# Side-chain changes in a minibinder against an Aureispira HPt domain

The target is an HPt domain-containing protein from Aureispira, and the sequence used here may be just one domain of it.

Target sequence: MKLILDLTFIKSVCHDDQDFINEVLDTFLIEMPKDIAQMNQAVTDQDVVIIGRMAHKIKSTLQTLGLFELKELALQIEQLAKVVPPDLSILTLSKEFIKHMDGVYPNAKKLIC

The site is mostly helical, with hydrophobic, acidic and basic stretches. The binder is an 85-residue minibinder.

Starting design: DLEEMLEIIKEALETLNQLPPDAEFKDIKIDILDDLEDIVKEAMEKKRKGIPTSEKSLRTRYKFLKYKLQHAKEMLEEWRREKNN

Folding the sequences together gives this model.
Amino acid sequence: MKLILDLTFIKSVCHDDQDFINEVLDTFLIEMPKDIAQMNQAVTDQDVVIIGRMAHKIKSTLQTLGLFELKELALQIEQLAKVVPPDLSILTLSKEFIKHMDGVYPNAKKLIC
Amino acid sequence: DLEEMLEIIKEALETLNQLPPDAEFKDIKIDILDDLEDIVKEAMEKKRKGIPTSEKSLRTRYKFLKYKLQHAKEMLEEWRREKNN
């Protein structure tokens, strides 16, 4: 699983405004753990609807920061959340996803300059 | 506030309406649409729950969306120049 951010998109969008890039990374480091905690609680509660909503929200941020393998995993979780009757594999996949996210935060922090 | 949110939504919809259906605009269209959805859903959920919105995080999100809208317009201008050859 590739856990290193690719800032090509954000740099292109903001014309290499490093203060803005730092602001986005600071916001990510504050907000993403909260979103992951909500997803983790939903996994504990076996609440497939909330798992899917959190996967959708997190997916957008991962795409923006160039974490494409994690984004694809979040997309799979979101798609599984729509399956009727619920497929319990979503719980296992979400736990794996949440575990991978622990490795992202140090890499994001290293990019703030 | 509500006026600022409506203003950025209107600007985003006007920008999206200008973008052609070509494949090179697909990703930026989806990204902008996802941002709009998140802004509206979060505002509705926080208002219903009485949870205050972090003003700094909201400002960063709007600033990023404005950058994305400008980027989409730059892509459109470049696309038009190439098509006029």
């Amino acid at each position: 699983m590739k856990l290193i951010l690719d800032l090509t998109f954000i740099k292109s969008v903001c014309h290499d405004d490093q203060d803005f890039i730092n602001e986005v990374l600071d916001t990510f480091l504050i907000e993403m753990p909260k979103d992951i905690a909500q997803m983790n609680q939903a996994v504990t509660d076996q609440d497939v609807v909330i798992i899917g909503r959190m996967a959708h929200k997190i997916k957008s941020t991962l795409q923006t920061l160039g974490l494409f393998e994690l984004k694809e995993l979040a997309l799979q979780i979101e798609q599984l959340a729509k399956v009727v009757p619920p497929d319990l594999s979503i719980l296992t996949l979400s736990k794996e996803f949440i575990k991978h996210m622990d490795g992202v935060y140090p890499n994001a922090k290293k990019l703030i300059c | 506030d509500l006026e600022e949110m409506l203003e950025i939504i209107k600007e985003a919809l006007e920008t999206l309406n200008q973008l052609p259906p070509d494949a090179e605009f697909k990703d930026i269209k989806i990204d902008i649409l996802d941002d709009l959805e998140d802004i509206v859903k979060e505002a509705m959920e926080k208002k219903r729950k009485g949870i205050p919105t972090s003003e700094k995080s909201l400002r960063t999100r709007y600033k990023f969306l404005k950058y994305k809208l400008q980027h989409a317009k730059e892509m459109l201008e470049e696309w038009r120049r190439e098509k006029n050859n």

At the start, the binder engages through helix 3. Its Phe64 lies against target Ile10, Val13, Phe20 and Thr64, while its Tyr67 meets Val13, Cys14 and Phe20 and hydrogen-bonds to Asp17. On one side, binder Thr60 and Lys63 reach target Glu23. On the other, binder His71 and Glu74 reach the stretch from target Ser12 to His15.

All structures and effects on binding described here are computed predictions, not measurements.

## Trial 1: E37K

With E37K in binder helix 2, predicted affinity decreases sharply. Glu37 only grazes target His56, yet the lysine variant cannot be placed with confidence. So slight a contact hardly explains the loss, though the new positive charge may be repelled by target Arg53, Lys57 and Lys59.

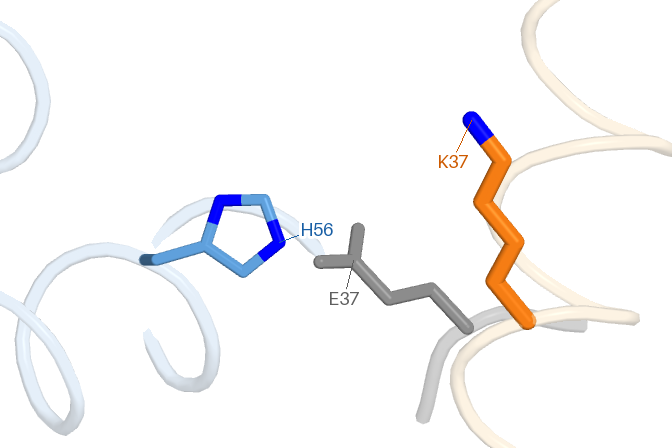
E37K beside target His56, with the old side chain gray, the new one orange and target residues blue. Each close-up shows one of several predicted models, with close polar atoms joined by dashes; the text counts only contacts that most of the models share.

## Trial 2: F64A

F64A, in helix 3, ranks far lower than the reference, which is still the starting design. The phenyl ring sits among target Ile10, Val13, Phe20 and Thr64, and without it no reliable binding mode emerges. Alanine probably leaves this hydrophobic patch unfilled.

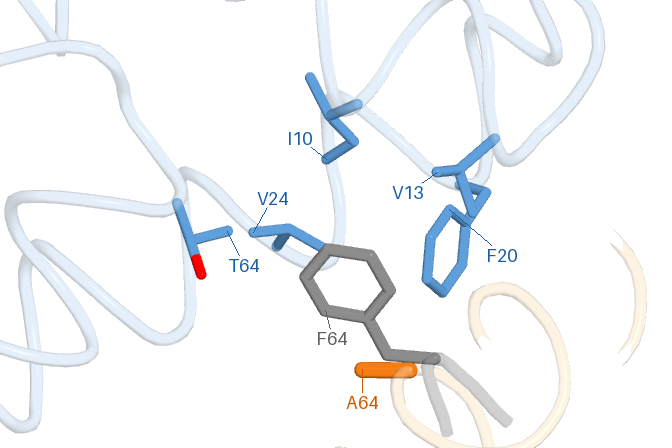
F64A laid onto the earlier pose, among target Ile10, Val13, Phe20 and Thr64.

## Trial 3: S57E

S57E, also in helix 3, comes out ahead in the prediction and becomes the reference. Where serine just brushes target Thr27 and Glu31, glutamate rests against both and forms a salt bridge with target Lys57, despite lying near the negative charges of Glu31 and Asp35.

Nearby, binder Ser54 gains a hydrogen bond to Glu31 and binder Lys56 meets Thr27. Binder Thr60 hydrogen-bonds to Thr27 while giving up its packing against Glu23. The benefit may come from this whole region fitting more closely.

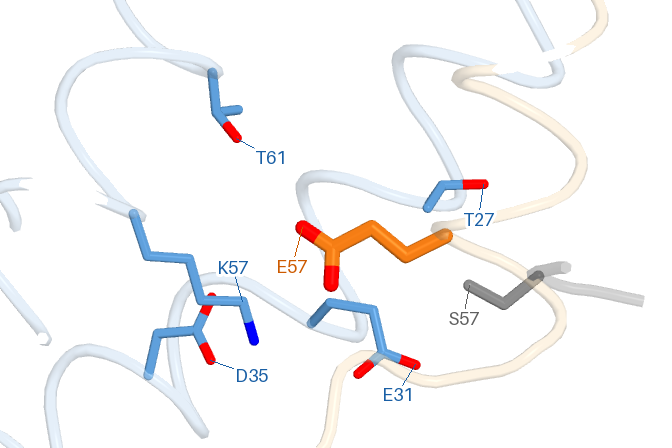
S57E with target Thr27, Glu31, Asp35 and Lys57.

## Trial 4: E74D

E74D leaves predicted affinity about the same and is not kept. Glu74, further along helix 3, hydrogen-bonds to His15 in a target loop, which the shorter aspartate scarcely reaches. That bond appears to contribute little.

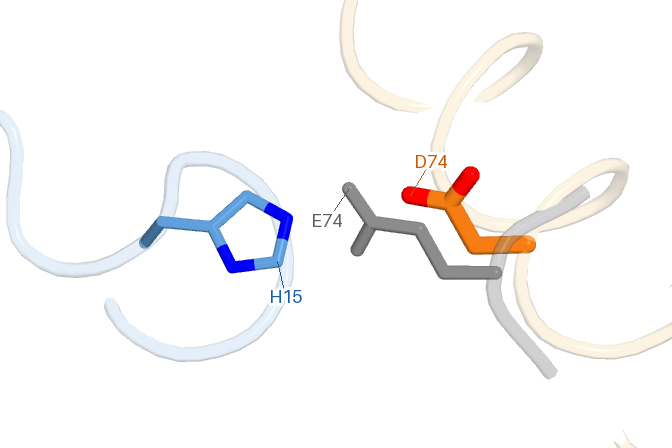
E74D beside target His15.

## Trial 5: E57W

The E57W variant ranks lower, so Glu57 stays. Tryptophan still lies against target Thr27 and Glu31 and removes the close approach of like charges, but it loses the salt bridge to target Lys57. Either that loss or the ring's bulk could be responsible.

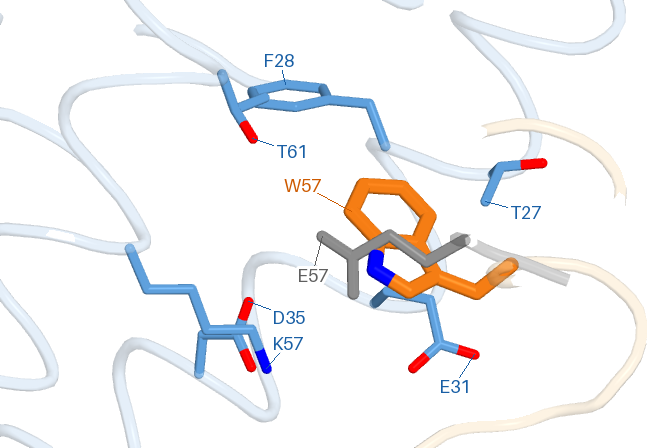
E57W with target Thr27, Glu31, Asp35 and Lys57.

## Trial 6: S54D

S54D, in the loop before helix 3, comes out behind in the prediction. Serine's hydrogen bond to target Glu31 gives way to one carboxylate facing another, which is probably unfavorable. Binder Lys56 also loses its hold on target Asp26 and Thr27. Gains elsewhere, including a salt bridge from binder Glu42 to target Lys57, evidently do not compensate.

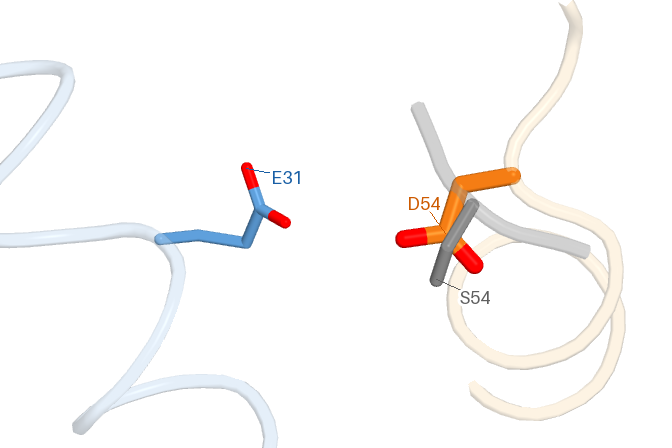
S54D beside target Glu31, with the old binder laid onto the new pose.

## Trial 7: T60S

T60S ranks about level with the reference, which stays as it is. Thr60 in helix 3 touches target Val24 and hydrogen-bonds to Thr27, whereas serine only skims Phe20. Binder Tyr67 picks up target Val13, so the threonine's contacts may be either dispensable or offset.

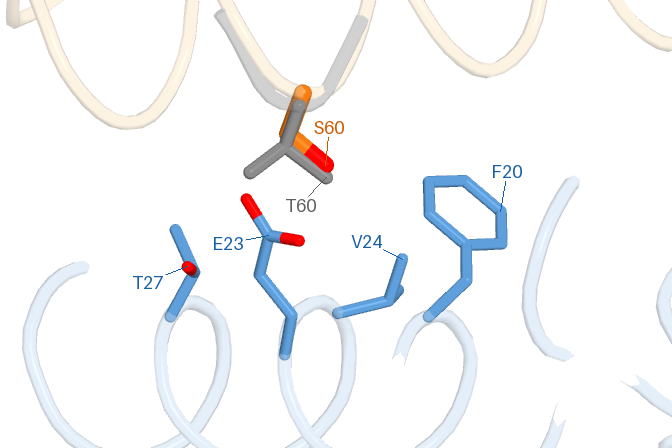
T60S among target Phe20, Glu23, Val24 and Thr27.

## Trial 8: Y67L

Predicted affinity decreases steeply with Y67L. The helix 3 tyrosine lays its ring against target Cys14 and Phe20 and hydrogen-bonds to Asp17, while the leucine variant finds no convincing position on the target. Leucine is hydrophobic too, so the ring's reach, its flat shape or its hydroxyl probably matters.

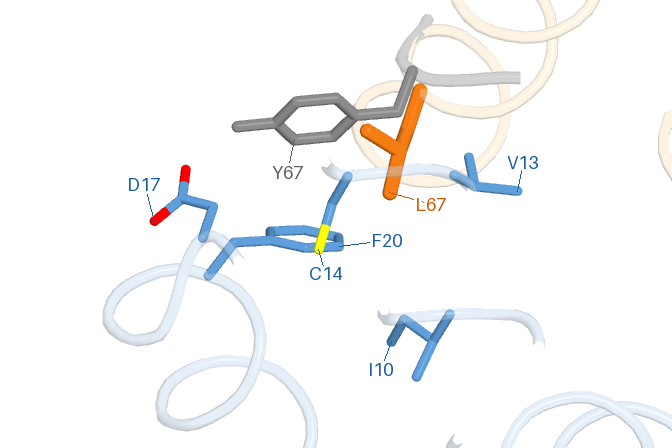
Y67L laid onto the earlier pose, near target Cys14, Asp17 and Phe20.

## Trial 9: F64M

F64M makes little difference to the ranking and is not carried forward. Methionine retains target Ile10, Phe20 and Thr64 but lets go of Phe9 and Val13. Binder helix 2 meanwhile gains contacts, from Ile28 to target Phe9, Asp35 to target Ser60 and Glu37 to target His56. Set beside the alanine result, this suggests that position 64 needs hydrophobic bulk more than aromaticity.

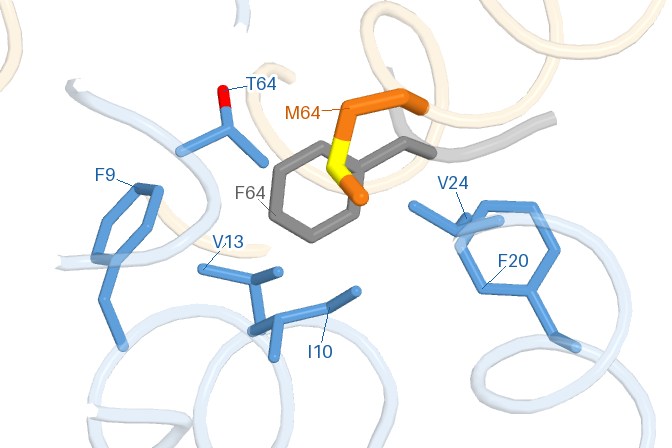
F64M among target Phe9, Ile10, Val13, Phe20 and Thr64.

## Trial 10: K68R

K68R, in helix 3, ranks lower than the reference. Lysine lies along target Phe9 and Val13, presumably using its aliphatic stem, but arginine makes only glancing contact with them. Binder His71 also loses Val13. The broad, charged guanidinium group seems a poor match for this nonpolar surface.

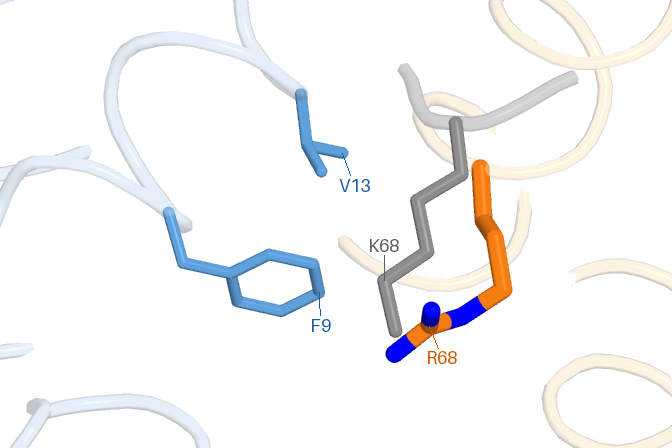
K68R beside target Phe9 and Val13.

## Trial 11: D38T

With D38T in helix 2, predicted affinity is essentially unchanged, and Asp38 stays. Both side chains sit at the fringe of target His56 and Ser60. Binder Ile28 and Glu37 gain contact with target Phe9 and His56 respectively, while binder Lys56 loses its salt bridge to Asp26, with no clear net effect.

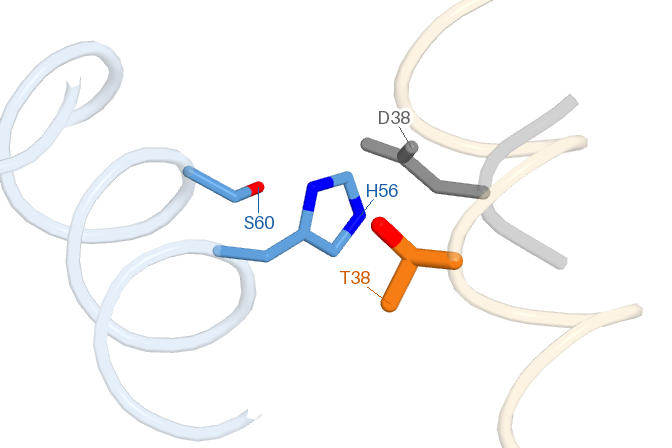
D38T near target His56 and Ser60.

## Trial 12: E57D

E57D comes out roughly even in the prediction and is not adopted. Aspartate still touches target Thr27 and remains near Asp35, but it no longer reaches Glu31 or bridges to target Lys57. The lost attraction and the reduced repulsion may cancel.

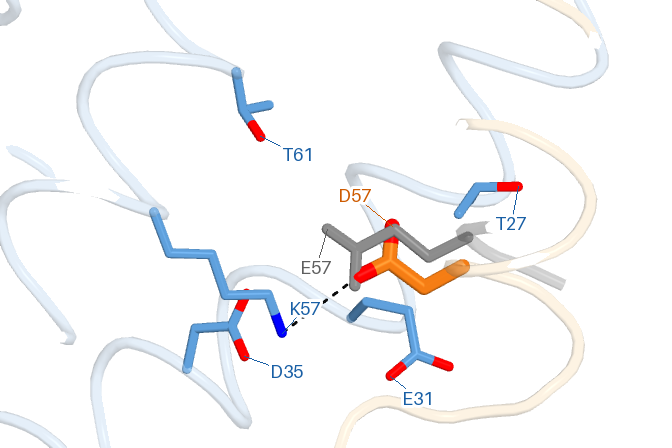
E57D with target Thr27, Glu31, Asp35 and Lys57.

## Trial 13: E57L

E57L ranks alongside the reference, so glutamate again remains. Leucine lies against target Thr27, Ile30 and Glu31 without any charge pairing. Binder Ser54 and Lys56 lose contacts, while binder Thr60, Phe64 and Tyr67 gain hydrophobic ones.

The salt bridge at position 57 is therefore dispensable in the prediction. Since glutamate, aspartate and leucine fare alike while serine and tryptophan trail, intermediate size may be what counts.

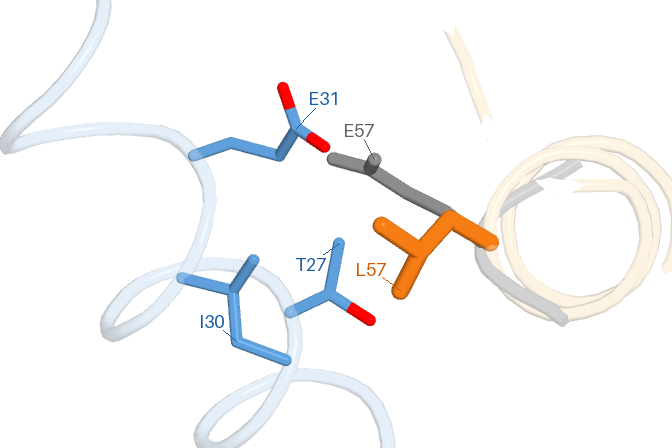
E57L with target Thr27, Ile30 and Glu31, the old binder laid onto the new pose.

## Trial 14: Y67V

Y67V comes out far behind in the prediction. Short, branched valine is unlikely to replace tyrosine's contacts with target Cys14, Phe20 and Asp17, and the binder's placement becomes uncertain. Like leucine, it removes ring and hydroxyl together, so their contributions cannot be separated.

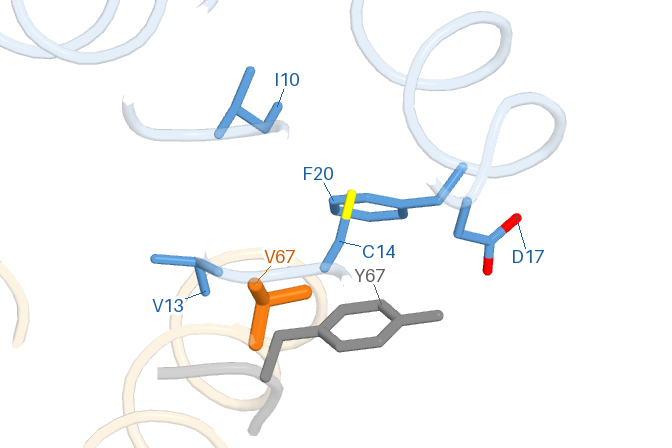
Y67V laid onto the earlier pose, near target Cys14, Asp17 and Phe20.

## Trial 15: T60R

T60R causes a large decrease in predicted affinity. Arginine keeps a hydrogen bond to target Thr27 and lies against Glu23, but it leaves Val24 and the binder shifts. Binder Lys63 gains a salt bridge to Asp17, while binder Ser54 and Lys56 lose their links to target Glu31, Asp26 and Thr27. Given that serine is tolerated, arginine is probably too large here, even with acidic neighbors.

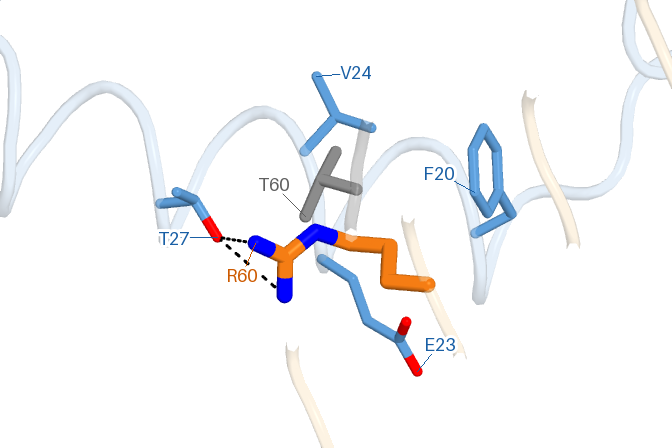
T60R among target Phe20, Glu23, Val24 and Thr27.

## Trial 16: S54H

The S54H variant ranks lower. Histidine preserves the hydrogen bond to target Glu31 and adds packing against it, so the contacts do not explain the result. With aspartate also behind, this loop position may simply prefer a small side chain.

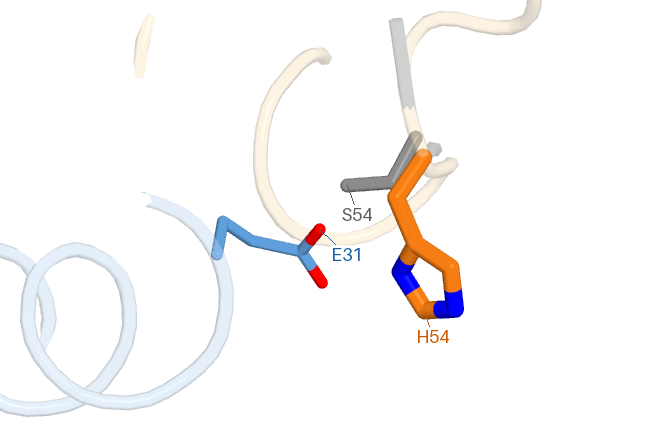
S54H beside target Glu31.

## Trial 17: I51Q

Predicted affinity holds about steady with the loop change I51Q, which is not kept. Isoleucine leans on target Arg53, whereas glutamine meets target Gln38 and hydrogen-bonds to it, partly through backbone. Such peripheral polar bonds may gain little over bonds to water.

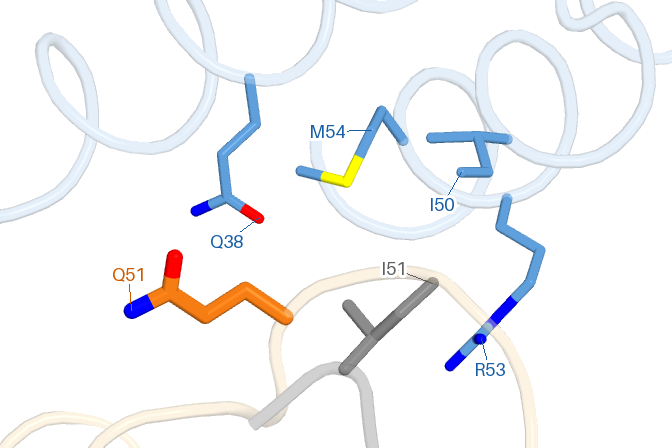
I51Q with target Gln38, Ile50, Arg53 and Met54.

## Trial 18: K68M

With K68M, predicted affinity increases greatly, and this variant becomes the reference. Methionine touches target Phe9 and Val13 as lysine does, but carries no charge. The binder shifts, bringing its Phe25 onto target Phe9 and its Ile28 onto target Phe9 and Gln63. In exchange, binder Phe64 loses Ile10 and Val13, and binder Glu57 loses Thr27.

A likely reading, consistent with the arginine result, is that removing the charge lets a hydrophobic cluster close around Phe9.

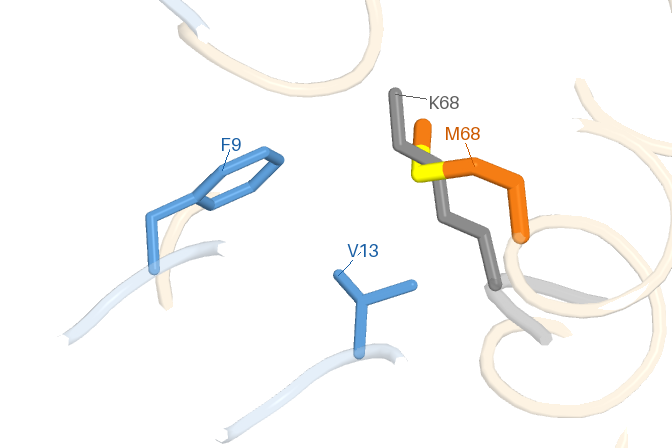
K68M beside target Phe9 and Val13.

## The design with S57E and K68M

The best design overall carries S57E and K68M. It ranks far higher than the start, and its interface is predicted with confidence.

Final design: DLEEMLEIIKEALETLNQLPPDAEFKDIKIDILDDLEDIVKEAMEKKRKGIPTSEKELRTRYKFLKYMLQHAKEMLEEWRREKNN

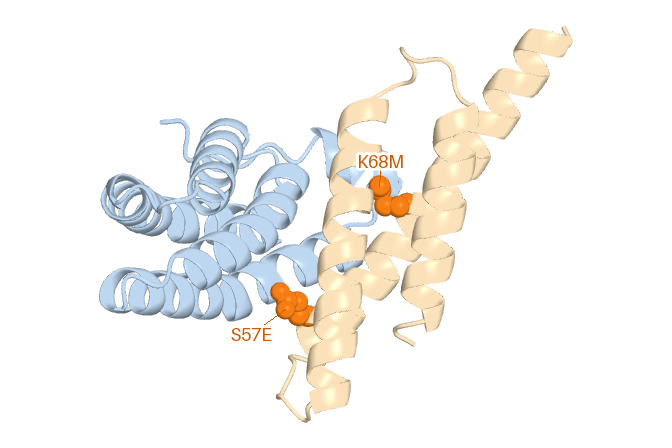
The whole final complex, with the target pale blue, the binder pale orange and the changed side chains, Glu57 and Met68, as orange spheres.

## What this target wants from a binder

The predictions favor nonpolar cover over target Phe9, Val13, Cys14 and Phe20. Binder helix 3 supplies it with a large hydrophobic residue at 64 (phenylalanine or methionine), a tyrosine at 67 that also hydrogen-bonds to Asp17, and an uncharged methionine at 68. Binder Phe25, Ile28 and Ile32 join the cluster around Phe9, although no trial tests them.

Along the target helix from Glu23 to Glu31, fit appears to matter more than charge pairing. The favored binder residues are serine at 54, a medium-sized side chain at 57, and threonine or serine at 60. Binder positions 38, 51 and 74 each tolerate the one substitution tried.

The predictions argue against cutting binder position 64 back to alanine, making 67 aliphatic or leaving a positive charge at 68. They also disfavor arginine at 60, tryptophan at 57, aspartate or histidine at 54, and lysine at 37, near the target's basic stretch.